# One change at a time: a nanobody against an actinomycete VOC family protein

The target is a VOC family protein from Actinomycetes, possibly one domain of it.

Target sequence: MPEPRGIDNVFVEVGDLDEAVGWYERVVGLTLKVRTPDMAVLDVGGDVAGIVLSSADQVSPTKVWFEVADARDAATELGVQTFPIPTGLTAEVVDPWGNRIGFTDYTARPDLARS

Starting nanobody (both chains are numbered sequentially, not by an antibody scheme): QVQLVESGGGLVQPGGSLRLSCAASGFTLSKYAMSWVRQAPGEGFEWVSSIFKDGVTYDGDSAKGRFTTSRDDAKNTLYLQMSNLQPEDTGVYYCATGPGFIGGEYAFSWGQGTQVTVSS

This is the structural model for those sequences.
Amino acid sequence: MPEPRGIDNVFVEVGDLDEAVGWYERVVGLTLKVRTPDMAVLDVGGDVAGIVLSSADQVSPTKVWFEVADARDAATELGVQTFPIPTGLTAEVVDPWGNRIGFTDYTARPDLARS
Amino acid sequence: QVQLVESGGGLVQPGGSLRLSCAASGFTLSKYAMSWVRQAPGEGFEWVSSIFKDGVTYDGDSAKGRFTTSRDDAKNTLYLQMSNLQPEDTGVYYCATGPGFIGGEYAFSWGQGTQVTVSS
Repeated sequence: MPEPRGIDNVFVEVGDLDEAVGWYERVVGLTLKVRTPDMAVLDVGGDVAGIVLSSADQVSPTKVWFEVADARDAATELGVQTFPIPTGLTAEVVDPWGNRIGFTDYTARPDLARS
Repeated sequence: QVQLVESGGGLVQPGGSLRLSCAASGFTLSKYAMSWVRQAPGEGFEWVSSIFKDGVTYDGDSAKGRFTTSRDDAKNTLYLQMSNLQPEDTGVYYCATGPGFIGGEYAFSWGQGTQVTVSS
């Protein structure tokens, strides 16, 4: 049996790497750590999985939710509303290439929130 | 009372141009990312373009090279300059708060829309 120790990275396909790095910096607050001709590795912080942006001619959309302290604060900053989920609230947006990016809190299950 | 009002739609021939306006009241437009979206008859919403607080724009595939989003802070108004319009561009155009989204149900505020019809 494999014995995974956690998610290492999540790959997100985009149509233009330079535009995408800018978008994810503006919307998510991620910072570029490594840039190659066809990938951009974004630092999510802490000891969690990273985000790797990869270029594609036809993007297959991915859905990624980031844990935040308060999804309502994220919603206000982004100009969107929240919706409820089993663990709390989520604010969700779509990047220019169709990827769904959410900001989720654990207000309904604080026992599951990251410390 | 937060309100967005679109205008400038109409009937044009293929290859024509239109300038859509989105007048905001009750809030300062430049404090938010703003988006244009459209809905063709019988279809879901399609994201067209967004403009961020710093003025940087992102365009959807259907808009690249043909549409330009801009903002006039003094008039608190968002614009969409559309050129080389084609029948596939027919639909209701909305402005909304937010940098991009699936449909309009998560935006803080939406306008009522303006109809664009492209036909010969």

Nothing here was measured in a laboratory: every structure and every effect on binding is a computed prediction.

## 1. D54W

In the starting design, D54 sits in CDR2. What does the change D54W do?

Prediction: predicted binding is reduced, and the starting design remains the best design so far. D54 forms a salt bridge with R26 on a target helix. For the W54 mutant, the model settles on no pose it trusts, so no new contacts can be read. A likely reason is charge: W is large and neutral, and cannot pair with R26 as D does.

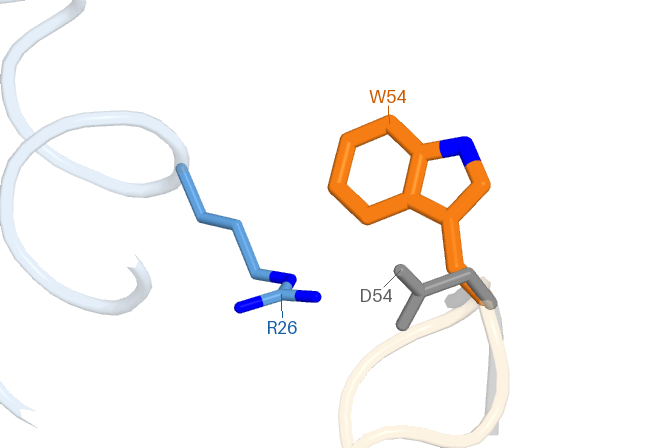
Close-up of D54W, with the old side chain in gray, the new one in orange and the target's R26 in blue, the mutant laid onto the earlier design's pose. Here and below, any dashes link polar atoms that lie close in one sampled model; the text counts only contacts that most of the models share.

## 2. I102D

I102 is in CDR3. How does the starting design respond to I102D?

Prediction: predicted affinity falls, and the change is dropped. I102 rests against V94, on a target strand. The D102 mutant yields no reliable pose. The inference is one of polarity: a charged side chain is a poor replacement for a greasy one beside a valine.

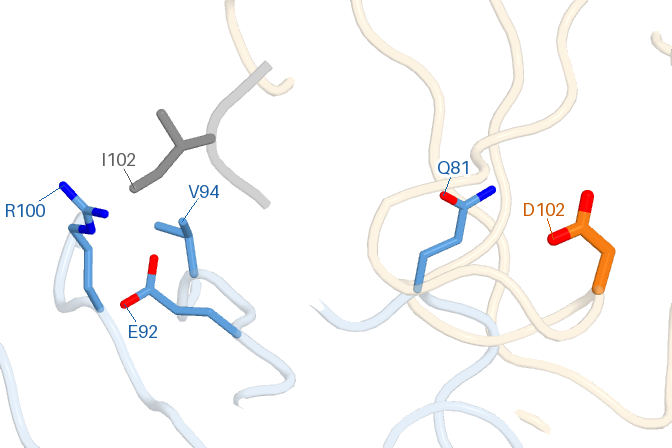
Close-up of I102D near the target's Q81, E92, V94 and R100, the mutant laid onto the earlier design's pose.

## 3. F52W

F52, in CDR2, is aromatic, and so is W. Is F52W tolerated?

Prediction: no, predicted binding is reduced and F52 stays. F52 nestles against W23, R26 and V27 on the target's helix. With W52, the predicted pose is too uncertain to interpret. Since both side chains are aromatic, the larger size of W is the likelier problem, though the model shows no specific clash.

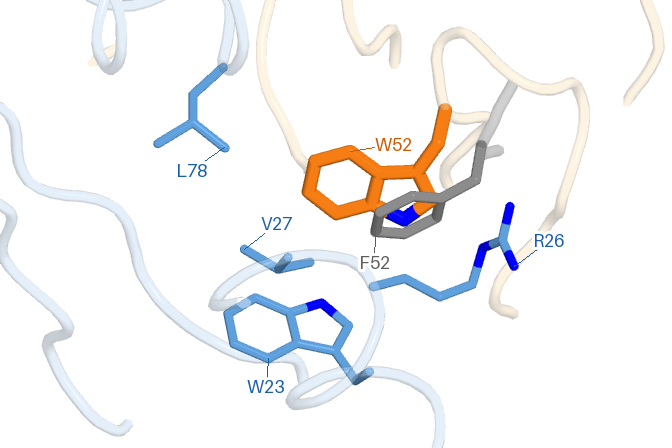
Close-up of F52W with the target's W23, R26, V27 and L78.

## 4. Y106R

Y106 lies in CDR3. What if this aromatic residue becomes the positively charged R?

Prediction: predicted affinity rises, and R106 is carried forward in the best design so far. Y106 pairs with Q81 through a backbone-to-backbone hydrogen bond, while its side chain lies against F83; both target residues are in loops. R106 keeps both contacts. The listed contacts therefore don't explain the gain; they show only that R is accommodated here.

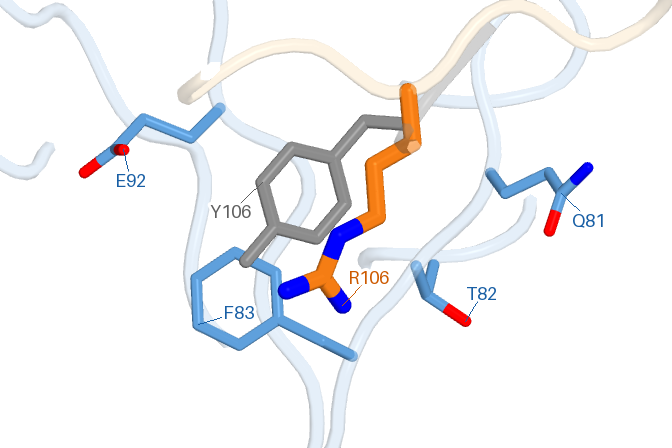
Close-up of Y106R with the target's Q81, T82, F83 and E92.

## 5. A107S

Next to R106 in CDR3 is A107. What does the small change A107S do?

Prediction: predicted binding is strongly reduced, so A107 stays. The backbone of A107 hydrogen-bonds to Q81. No trustworthy pose emerges for the S107 mutant, so the fate of that bond is unknown. S adds only a small polar group, and the contacts don't explain so large a loss.

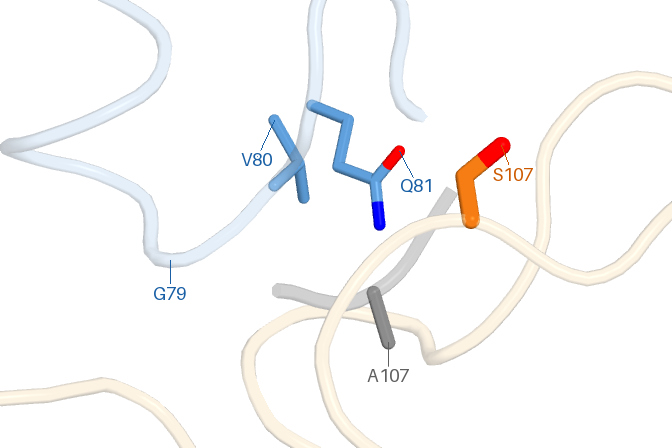
Close-up of A107S near the target's G79, V80 and Q81, the mutant laid onto the earlier design's pose.

## 6. I102D, now beside R106

Does I102D behave differently in the design that carries R106?

Prediction: it is still unfavorable, with a large drop in predicted affinity, and I102 is kept. In this design I102 has no steady contact with the target, so there is no clear contact to lose. The D102 mutant again lacks a dependable pose. A negative charge may simply suit this region poorly, but the contacts cannot confirm it.

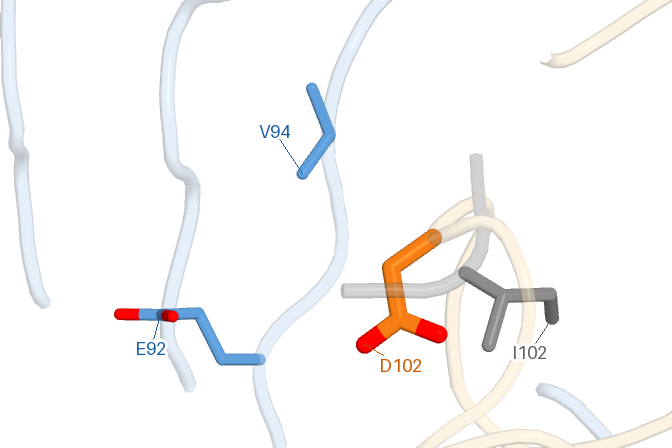
Close-up of I102D near the target's E92 and V94, the mutant laid onto the earlier design's pose.

## 7. I102D with A107S

Can these two CDR3 changes work as a pair?

Prediction: predicted binding is far weaker, and neither change is adopted. Before them, I102 makes no steady contact and the backbone of A107 hydrogen-bonds to Q81. The double mutant gives no pose worth reading. Each change is also predicted to be harmful alone in this same design, so the pair offers no sign of rescue.

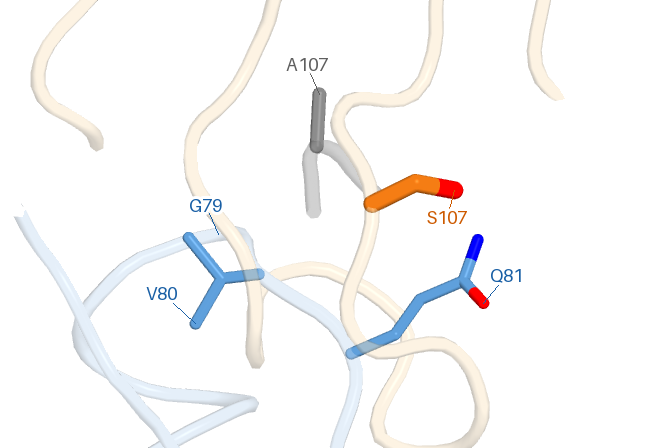
Close-up of the A107S position in the double mutant, near the target's G79, V80 and Q81, laid onto the earlier design's pose.

## 8. Y32D

Y32 belongs to CDR1. What follows from Y32D?

Prediction: predicted affinity falls sharply, and Y32 stays in the best design so far. Y32 lies against G79, in a target loop. The model cannot place the D32 mutant with confidence. D is smaller and charged, so it probably cannot replace the surface that Y offers to G79.

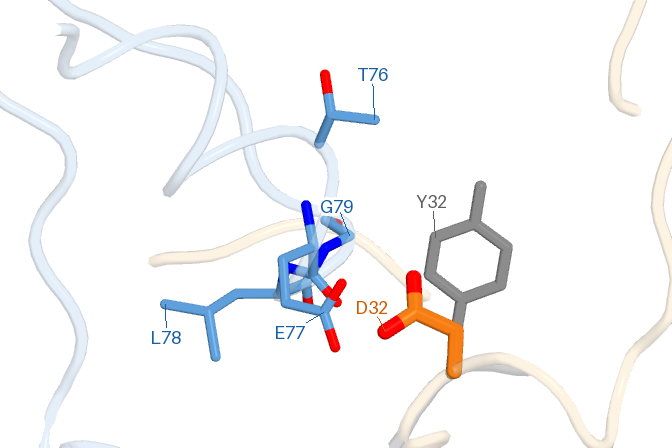
Close-up of Y32D near the target's T76, E77, L78 and G79, the mutant laid onto the earlier design's pose.

## 9. P99L with F108L

Both P99 and F108 are in CDR3. What if both become L?

Prediction: predicted binding is strongly reduced, and both original residues are kept. P99 touches V27 and V93, while F108 lies against G79 and V80 and shares a backbone-to-backbone hydrogen bond with G79. The double mutant has no convincing pose. L is nonpolar too, so greasiness alone seems insufficient, but the trial cannot say which change does the damage.

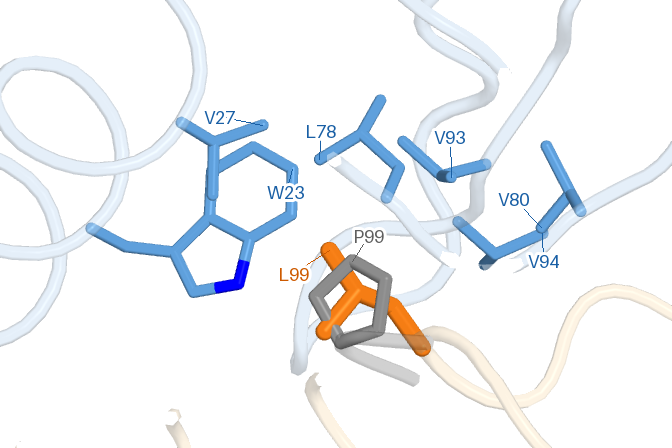
Close-up of P99L with the target's W23, V27, L78, V80, V93 and V94.

## 10. G100E

G100, in CDR3, has no side chain beyond a hydrogen. Is there room for G100E?

Prediction: apparently not, as predicted affinity drops by a wide margin and G100 remains. G100 makes only slight contact with V94. The E100 mutant is left without a credible pose. E brings both bulk and negative charge to a spot that had neither, and either could be the cause.

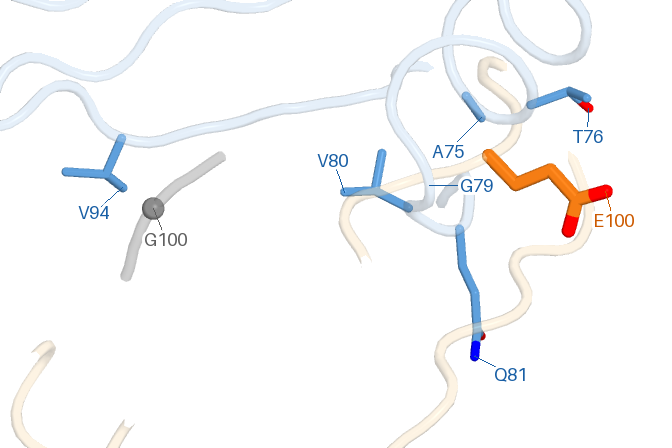
Close-up of G100E near the target's A75, T76, G79, V80, Q81 and V94, the mutant laid onto the earlier design's pose.

## 11. Y32L

Back in CDR1, what happens when Y32 becomes the greasy, non-aromatic L?

Prediction: predicted binding is improved, and L32 joins R106 in the best design so far. L32 still rests against G79, as Y32 does. Elsewhere, D54 now also lies against R26. A nonpolar side chain seems to suit G79 without needing an aromatic ring.

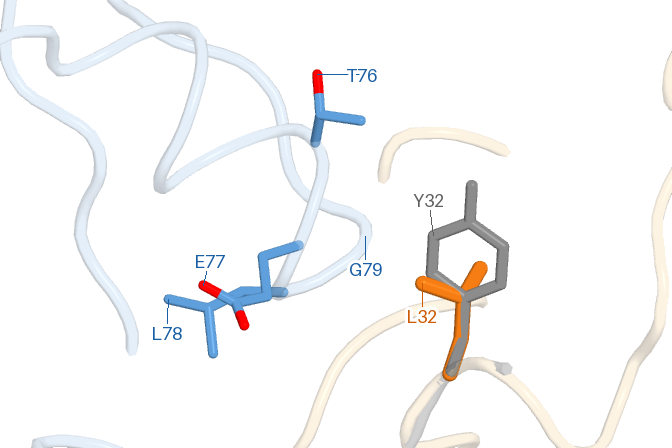
Close-up of Y32L with the target's T76, E77, L78 and G79.

## 12. G104P with A107S

A107S returns, this time paired with G104P, also in CDR3. How does the L32, R106 design take the two together?

Prediction: predicted affinity rises, and both P104 and S107 are carried forward. Neither G104 nor P104 steadily touches the target. The backbone bond from residue 107 to Q81 is no longer seen, and S107 only grazes G79, V80 and Q81. Meanwhile I102 gains contact with E92, V93 and R100, which may account for the improvement. G104P is not tried alone, so the credit cannot be divided.

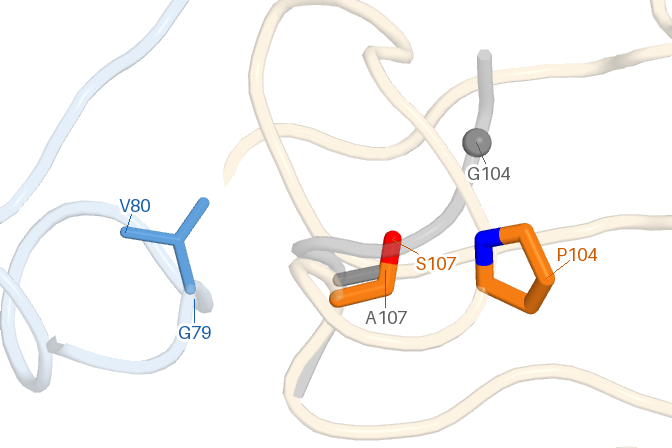
Close-up of A107S and G104P with the target's G79 and V80.

## 13. G98V

G98 is another CDR3 glycine. Can it become V?

Prediction: predicted binding is greatly reduced, and G98 is retained. G98 sits lightly against L78, G79 and V80. No firm pose is found for the V98 mutant. The added bulk is the probable obstacle, since V is nonpolar and brings no charge.

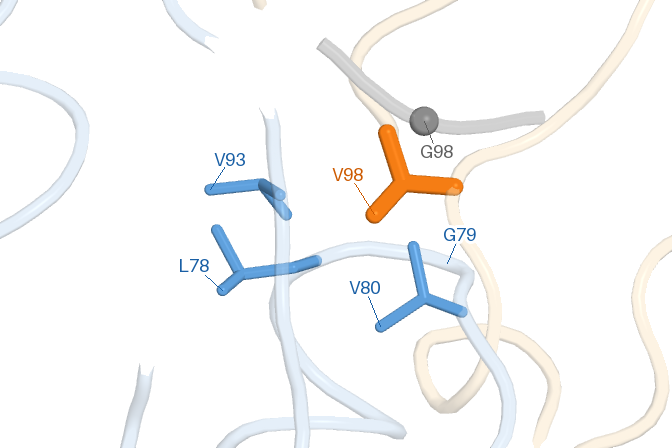
Close-up of G98V near the target's L78, G79, V80 and V93, the mutant laid onto the earlier design's pose.

## 14. T97N

T97, in CDR3, is polar, and so is N. Are they interchangeable?

Prediction: they are not; predicted affinity falls heavily and T97 stays. The side chain of T97 hydrogen-bonds to the backbone of G79 and also lies against it. N97 keeps the touch but loses the bond. F108 gains contact with T76 and Q81, while I102 loses E92. The missing hydrogen bond is the most direct explanation.

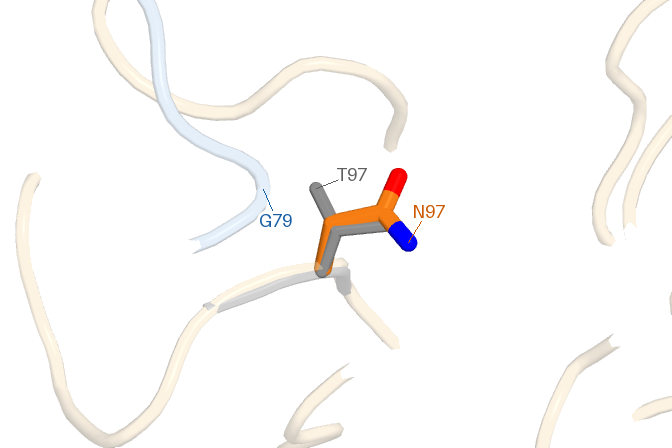
Close-up of T97N with the target's G79.

## 15. L32S

L32 is now part of the best design so far. What does L32S do?

Prediction: predicted binding is much reduced, and L32 stays. L32 rests firmly against G79, whereas S32 only brushes it. S is smaller and more polar, which fits the loss of contact.

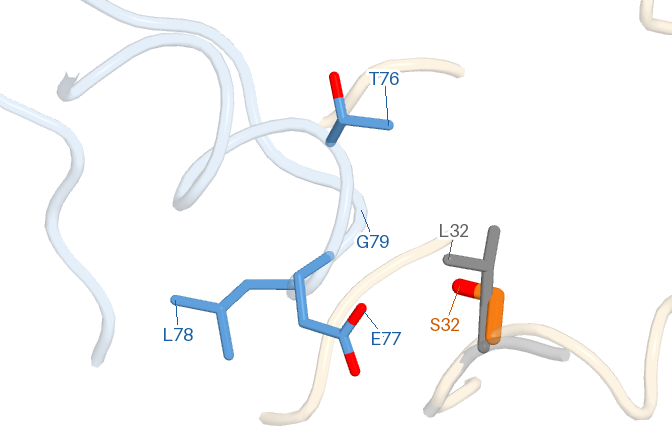
Close-up of L32S with the target's T76, E77, L78 and G79.

## 16. D54Y

Could an aromatic with a hydroxyl group, Y, take the place of D54 in CDR2?

Prediction: predicted affinity falls steeply, and D54 is kept. D54 both lies against R26 and forms a salt bridge with it. The Y54 mutant has no pose firm enough to read. As with W, the likely cost is the lost negative charge facing R26.

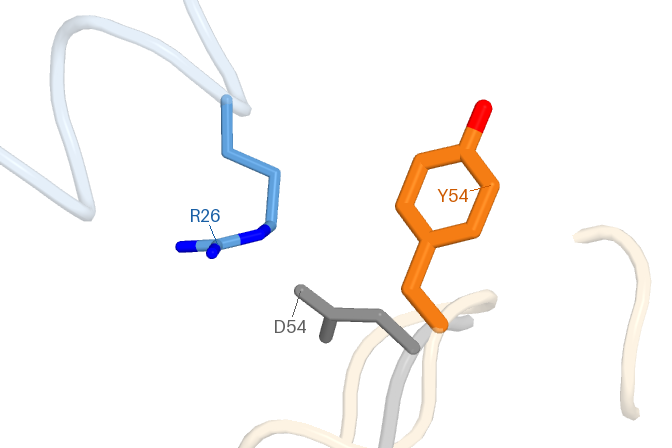
Close-up of D54Y with the target's R26.

## The overall best design

The best design carries Y32L, G104P, Y106R and A107S. Its predicted binding is far better than that of the starting design, and its predicted interface is confident.

Final nanobody sequence: QVQLVESGGGLVQPGGSLRLSCAASGFTLSKLAMSWVRQAPGEGFEWVSSIFKDGVTYDGDSAKGRFTTSRDDAKNTLYLQMSNLQPEDTGVYYCATGPGFIGPERSFSWGQGTQVTVSS

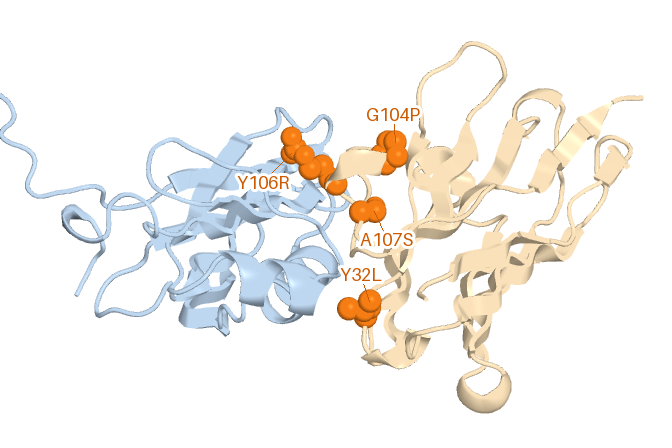
The whole final complex, with the target in pale blue, the binder in pale orange and the side chains that differ from the start shown as orange spheres.

## What this target wants from a binder

The predictions favor a negative charge at 54, facing R26; both neutral aromatics tried there are unfavorable. At 52, they favor F over the larger W against W23, R26 and V27.

At 32, the predictions favor a nonpolar side chain against G79: L does better than Y, while D and S do poorly. At 97, T is preferred over N, probably for its hydrogen bond to the backbone of G79.

In the rest of CDR3, the predictions favor small G at 98 and 100, and a greasy I at 102, where D fails in every setting tried. R at 106 is favored over Y, for reasons the contacts leave open. P99 and F108 are best kept together, since their joint replacement by L is unfavorable. S107 is favorable only alongside P104 and L32, so its value appears to depend on context.

W47, K53, V56 and Y58 also touch the target in the final model. Their contacts, including a K53 salt bridge with E77 and Y58 hydrogen bonds to E19, W23 and R26, suggest keeping them, but no change tests them.

What to avoid, on these predictions, is losing the charge at 54, putting a negative charge at 32, 100 or 102, or adding bulk at 98.